The target is a tail tube protein from an unclassified Caudoviricetes phage, possibly a single domain of it, and the binder is a nanobody. Every structure and outcome here is computed, and no affinity has been measured.

Target sequence: MEKLRRIMIGEKTYPFKIDLNVLEMVQEKYGSVKAFERELFGWRYRKDAEGKQMYSSDGVPMIYIVEPAVTAVKMILPAAVMEGLQIEADEHNRQMEEITEDYILHNCNVPYMDLCVMLQEEFSRCFAAKK

Starting nanobody: QVQLQESGGGLVQAGGSLRVSCAASGRTFGYYTMAWFRQAPGKEREFLAAMNNDGRTAYGDSVRGRFTISRDYAKNSVDLQLDGLRPEDTAVYYCAASPLSFLVADEEAYLYWGQGTQVTVSS

Modelled complex:
């Protein structure tokens, strides 16, 4: 069984996971998982002088990086933590710890760019080849 | 979280072959798009090849047909086979990793980088 990744919030660590339940919330809010990915990873298409998206000769999109959108991080961090807590509660046959989105957002002390990388890695896990 | 270490560089005669390897550590190796870049003195870093987490590949124009990227999931390594080497292939070769799920050639999309391995091609 794969153990859940954890993140420091306040004075203790909390599990977090991005799975189909979280991706459904992402899709409902952003219209597509790809639209959310652009905001969470902070990337944009490079455009030519005529405003068209640029591609390499191999058909690979050309992009540039911007800062990850705080709004995307604020959406997915509480969702992922609550999903992790629900999974652990289910595995131990107990009630999920009650926690609010505001508590998670106020008390996550992880530096912003480190937090972004943690969330990006967990998001990418969803699309990796199976193990 | 991913650490990358290149090896296999060295001196080779023009027309020869060389294999550079990138050992990756960390639980996320299989999630990442892996790439090779190179940089010659005084030049900008150049994209050579990438392989995404489902095995699709892309190559830079200058090396397509001569270089081959491969991934060994059992060893957590990404290799670049360099064939038909020319003096202009002389450079430091860098391994890089990106969390993006698609092939990308832009170096700014790569979060993790190795320290590089020198490849020198003599005439």
């Amino acid at each position: 069984m794969e153990k859940l990744r954890r993140i420091m919030i306040g004075e203790k660590t909390y599990p977090f996971k991005i799975d189909l339940n979280v991706l459904e919330m992402v899709q409902e809010k952003y219209g597509s998982v790809k639209a959310f990915e652009r905001e969470l990873f902070g990337w944009r298409y490079r455009k030519d002088a005529e405003g068209k998206q640029m591609y390499s000769s191999d058909g690979v999109p050309m992009i540039y990086i911007v800062e990850p959108a705080v709004t995307a991080v604020k959406m997915i961090l509480p969702a992922a933590v609550m999903e992790g807590l629900q999974i652990e509660a289910d595995e131990h046959n107990r009630q999920m710890e009650e926690i609010t989105e505001d508590y998670i957002l106020h008390n996550c002390n992880v530096p912003y760019m480190d937090l972004c990388v943690m969330l990006q890695e967990e998001f990418s896990r969803c699309f990796a080849a199976k193990k | 979280q991913v650490q990358l270490q290149e090896s296999g560089g060295g001196l080779v005669q023009a027309g020869g072959s060389l294999r550079v390897s990138c050992a990756a550590s960390g639980r996320t190796f299989g999630y990442y798009t892996m790439a090779w870049f190179r940089q010659a003195p005084g030049k900008e870093r150049e994209f050579l090849a990438a392989m995404n987490n489902d095995g699709r590949t892309a190559y830079g124009d200058s090396v397509r047909g001569r270089f081959t990227i491969s991934r060994d999931y059992a060893k957590n390594s990404v290799d670049l086979q360099l064939d038909g080497l020319r003096p202009e292939d002389t450079a430091v070769y860098y391994c890089a990793a990106s969390p993006l799920s698609f092939l990308v050639a832009d170096e700014e999309a790569y979060l993790y980088w190795g320290q590089g391995t020198q490849v020198t091609v003599s005439s």

Numbering runs sequentially along each chain. The nanobody's CDR1 rests on the target helix bearing E121, S124 and R125. CDR2 and nearby framework residues reach the target's S57–D58 loop, and CDR2 also touches target A128. CDR3 lays hydrophobic side chains against target F41, W43, V60, P61 and I63, while its acidic D106 and E108 pair with target R46. Each swap below changes the nanobody, and each candidate is compared with the working design, the best so far.

## Candidate 1: position 31

Y31→I is predicted to bind more tightly. In CDR1, the tyrosine lay against target S124, R125 and A128, whereas isoleucine sits on E121 and R125. Binder R27 also gains a salt bridge to target E121. A compact hydrophobic side chain may fit this helix face better than a ring. The swap enters the working design.

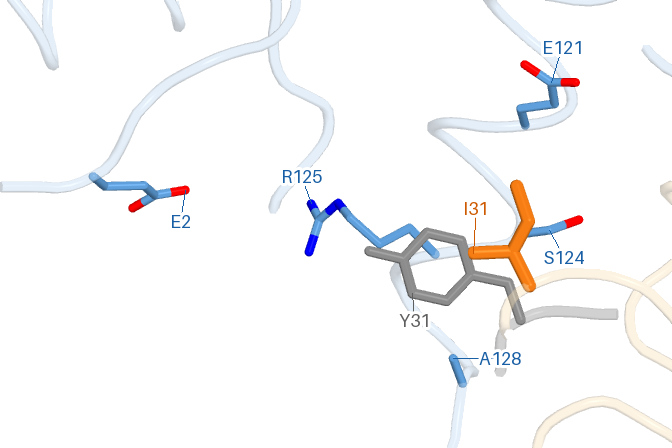
Y31→I near target E121, S124, R125 and A128, with the old side chain gray, the new one orange and target residues blue. Dashes in these pictures mark polar contacts in a single prediction; the text follows the consensus of the predictions, so the two can differ.

## Candidate 2: positions 32 and 102

With Y32→N + F102→L, predicted affinity is far lower. Y32 in CDR1 hydrogen-bonded to and leaned on target E121, while F102 in CDR3 touched target E37, W43 and P61. The model cannot place this candidate reliably. Losing either aromatic ring could be responsible, and neither swap is kept.

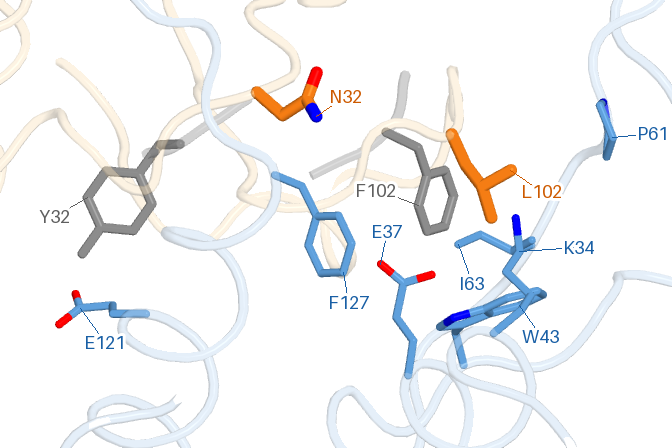
Y32→N + F102→L, with target E37, W43, P61 and E121.

## Candidate 3: positions 106 and 109

Computed binding goes down sharply for D106→H + A109→Y, both in CDR3. D106 paired with target R46 and hydrogen-bonded to the I63 backbone, while A109 only grazed target I63 and I65. No dependable pose emerges. The lost negative charge or the added bulk might explain it, and both swaps are dropped.

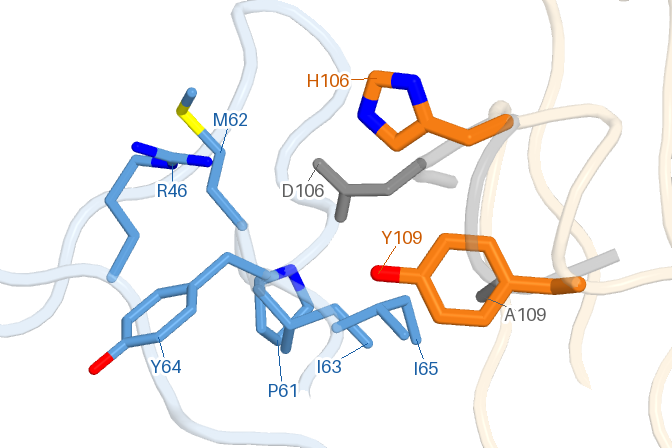
D106→H + A109→Y, with target R46, I63 and I65.

## Candidate 4: position 103

L103→I leaves predicted affinity about the same. Either side chain rests on target V60, suggesting that this CDR3 contact tolerates different hydrophobic shapes. Leucine stays.

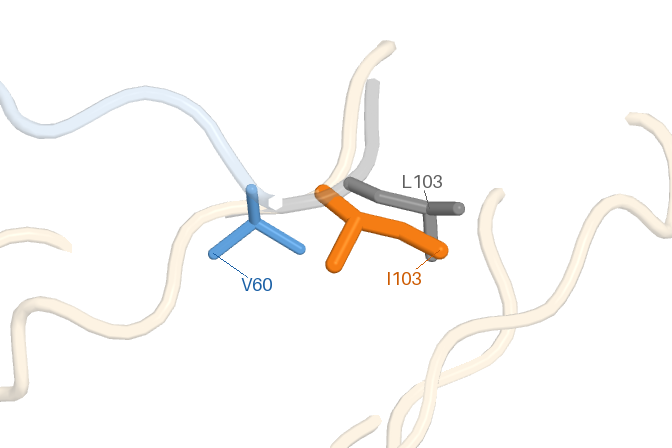
L103→I beside target V60.

## Candidate 5: positions 53 and 102

N53→F + F102→W is much less likely to bind, by the model. N53 in CDR2 touched target A128 and made hydrogen bonds to the S124 and A129 backbone; F102 lay against target E37, W43 and P61. Both replacements are larger and may crowd the interface, but the pose is too uncertain to tell. Both are discarded.

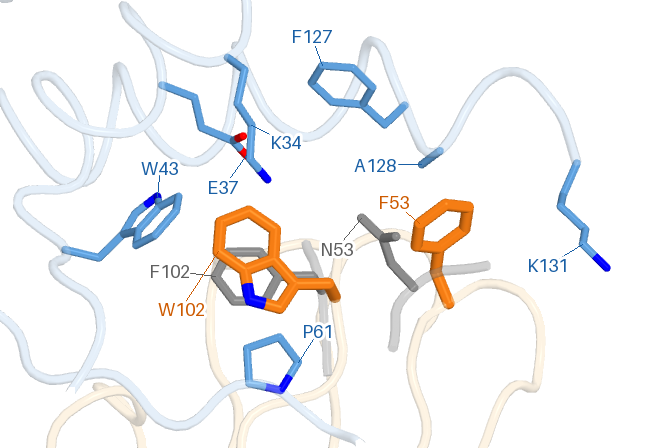
N53→F + F102→W, with target W43, P61, F127 and A128.

## Candidate 6: position 59

Computed binding is essentially unchanged by Y59→Q. This CDR2 residue bonds to target D58 through its backbone, which glutamine does equally well. Binder R27 loses its salt bridge to target E121 at no evident cost. The working design keeps tyrosine.

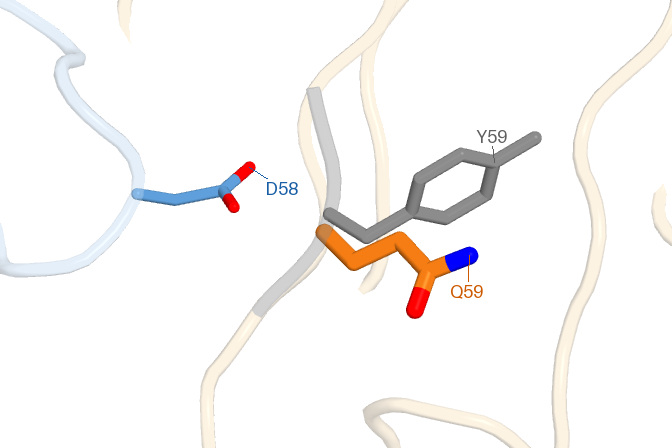
Y59→Q beside target D58.

## Candidate 7: positions 53 and 100

N53→D + L100→I is predicted to bind more weakly. Aspartate still bonds to the target's A129 backbone but gives up S124 and A128. In CDR3, isoleucine meets target F41 as leucine did. Binder I31 picks up target A128, while Y32 stops leaning on E121. The contacts change more at 53 than at 100, but the swaps cannot be judged separately, and neither is retained.

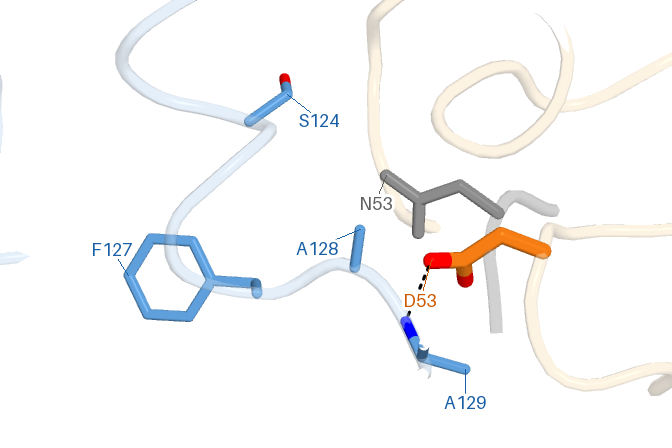
N53→D, with target S124, A128 and A129.

## Candidate 8: position 101

For S101→K, predicted affinity is much lower. The CDR3 serine only brushed target E37, S124 and F127; lysine forms a salt bridge with E37 and lies against F127. Elsewhere, binder R27 loses target E121 and approaches the like-charged R125, and binder D106 and E108 lose packing on target I63 and Y64. Fitting in a long side chain may disturb more than the new bridge repays. Serine remains.

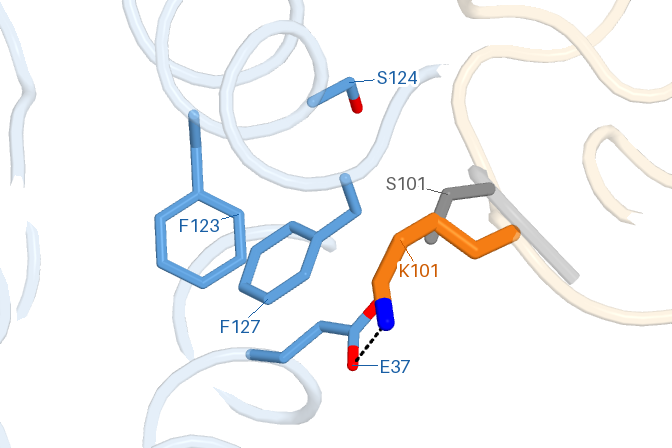
S101→K, with target E37, S124 and F127.

## Candidate 9: positions 32 and 112

Y32→K + Y112→F sends computed binding far down. Y32 held target E121, while Y112 in CDR3 was only marginally in touch with target V117 and E121. Lysine could in principle pair with the glutamate, yet the model finds no convincing placement. The pair is set aside.

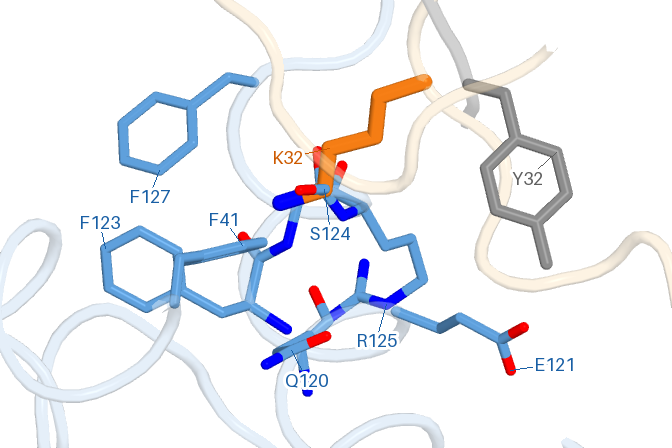
Y32→K, laid onto the earlier design's pose, near target Q120, E121 and S124.

## Candidate 10: position 32

Y32→E is predicted to bind far more weakly. It replaces the tyrosine that bonded to target E121, and the pose becomes unreliable. Charge repulsion may contribute, but neutral and positive replacements also fared badly in paired swaps, so the missing tyrosine is the simpler explanation. Y32 stays.

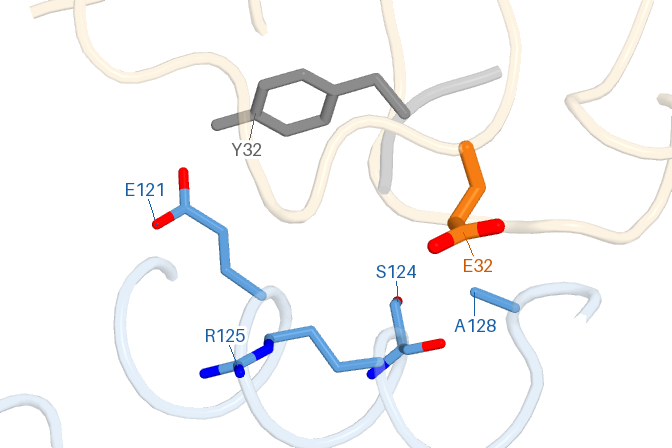
Y32→E, with target E121, S124 and R125.

## Candidate 11: positions 54 and 102

Predicted affinity is lower with D54→N + F102→Y. In CDR2, D54 rested on target A129, which asparagine hardly reaches. Tyrosine at 102 leaves target E37, W43 and P61 for K34, perhaps because its hydroxyl suits the largely nonpolar site poorly. Binder P99 gains target Q120 and E121, while binder A58 loses target D58. Either swap could account for the decline, and neither goes forward.

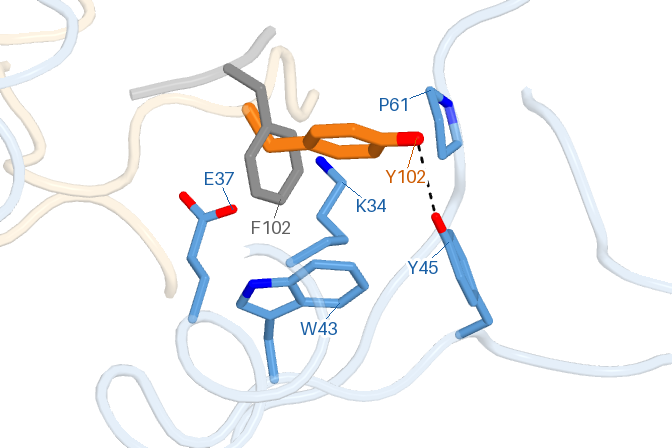
F102→Y, with target K34, E37, W43 and P61.

## Candidate 12: position 32

Y32→V makes the nanobody far less likely to bind, by the model. Valine has neither the reach nor the hydroxyl that tyrosine offered target E121, and no trustworthy pose results. Hydrophobic character alone appears insufficient here, so tyrosine is retained.

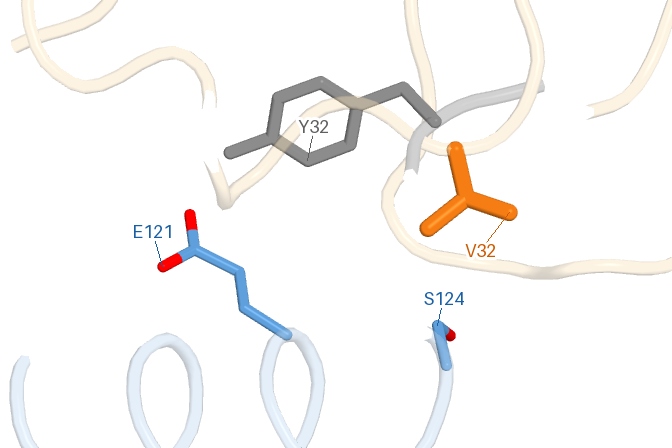
Y32→V, laid onto the earlier design's pose, near target E121 and S124.

## Candidate 13: positions 53 and 99

Computed binding goes up with N53→R + P99→L. Arginine trades asparagine's contacts at target S124, A128 and A129 for packing against F127. In CDR3, leucine keeps target F41 and adds E121, though proline's backbone bond to S124 disappears. Binder Q1 gains a backbone bond to target E121 and I31 gains S124, while Y32 no longer leans on E121. The longer side chains may cover the helical surface better. Both join the working design, with the credit undivided.

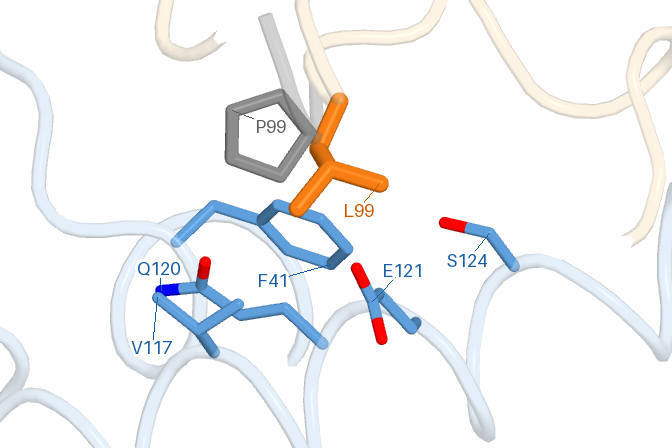
P99→L, with target F41, Q120, E121 and S124.

## Candidate 14: positions 103 and 106

Predicted affinity is higher with L103→P + D106→E. Proline keeps the contact with target V60. Glutamate still packs against target I63 and bonds to its backbone, but the salt bridge to R46 is gone. Hydrogen bonds appear from binder R56 to the target's G59 backbone, binder R64 to target S57, and binder S101 to target E37. Proline may stiffen CDR3 in a useful shape, though its effect cannot be separated from glutamate's. Both are carried forward.

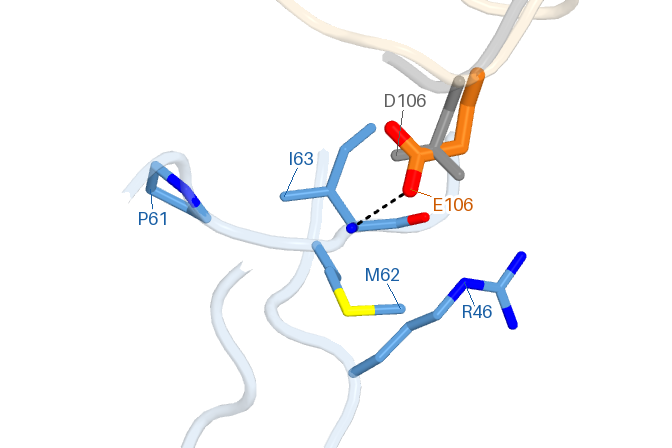
D106→E, with target R46, M62 and I63.

## Candidate 15: positions 32 and 58

The model has Y32→K + A58→H binding more weakly. In CDR2, alanine touched target D58; histidine also reaches target V60 and hydrogen-bonds to target S56. Lysine loses tyrosine's bond to target E121 and only skims S124 and F127. The pose shifts, and binder I31 comes off the target helix. This fits the earlier sensitivity at 32, although histidine may contribute. Neither swap is adopted.

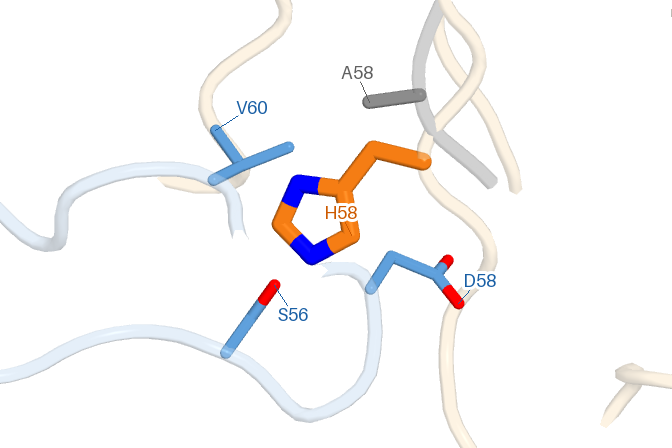
A58→H, with target S56, D58 and V60.

## Candidate 16: position 30

G30→P makes little difference to computed binding. The CDR1 glycine scarcely met target A128 and A129, and proline has no consistent contact. Binder Y32 regains packing on target E121, while binder R53 loses target F127 and Y112 loses a hydrogen bond to target E121. These changes may offset each other. Glycine stays.

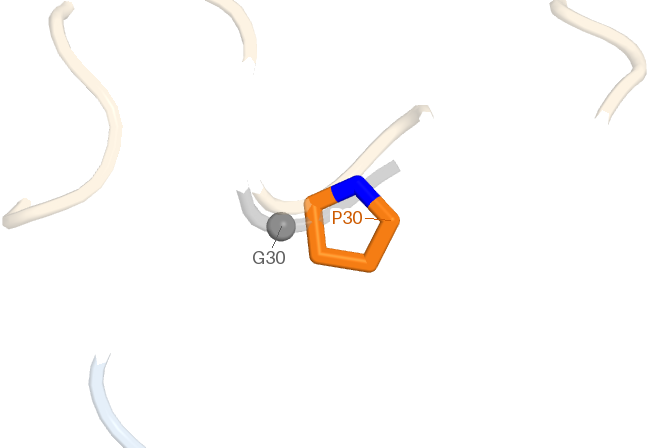
G30→P, with no target residue close enough to be drawn.

## What this target wants

The best design is candidate 14, carrying Y31→I + N53→R + P99→L + L103→P + D106→E. It is predicted to bind far more tightly than the start, with a confidently modelled interface.

Final nanobody: QVQLQESGGGLVQAGGSLRVSCAASGRTFGIYTMAWFRQAPGKEREFLAAMNRDGRTAYGDSVRGRFTISRDYAKNSVDLQLDGLRPEDTAVYYCAASLLSFPVAEEEAYLYWGQGTQVTVSS

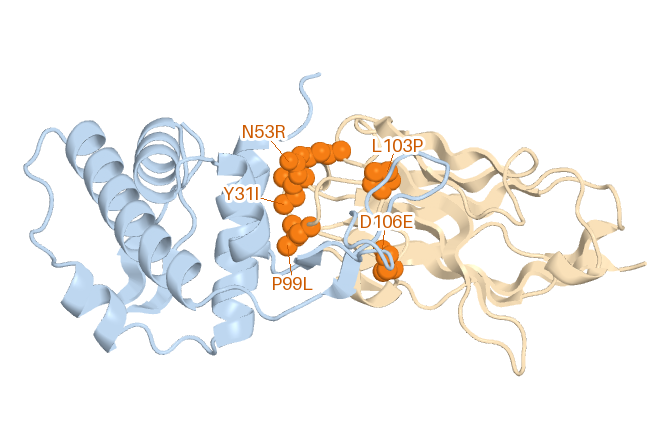
The final complex, with the target pale blue, the binder pale orange and side chains that differ from the start as orange spheres.

Against the target's E121–R125 helix face, the predictions favor a compact hydrophobic residue at binder position 31 and a hydrogen-bonding tyrosine at 32. Arginine at 53 meets target F127 and leucine at 99 spans target F41, Q120 and E121, though these two are supported only as a pair.

In CDR3, the predictions favor a nonpolar surface: L100 on target F41 and W43, F102 on W43, V60, P61 and I63, P103 on V60, and V104 on I63. Small, polar S101 suits target E37. An acidic side chain at 106 bonds to the target's I63 backbone and apparently need not pair with R46. At the target's S57–G59 loop, binder R56, R64 and the Y59 backbone supply the polar contacts.

The predictions argue against replacing Y32 or putting lysine at 101. They also counsel caution at F102, since every candidate that altered it had lower computed binding, always alongside another swap. A new salt bridge or hydrogen bond is not enough to raise predicted affinity when the surrounding packing suffers.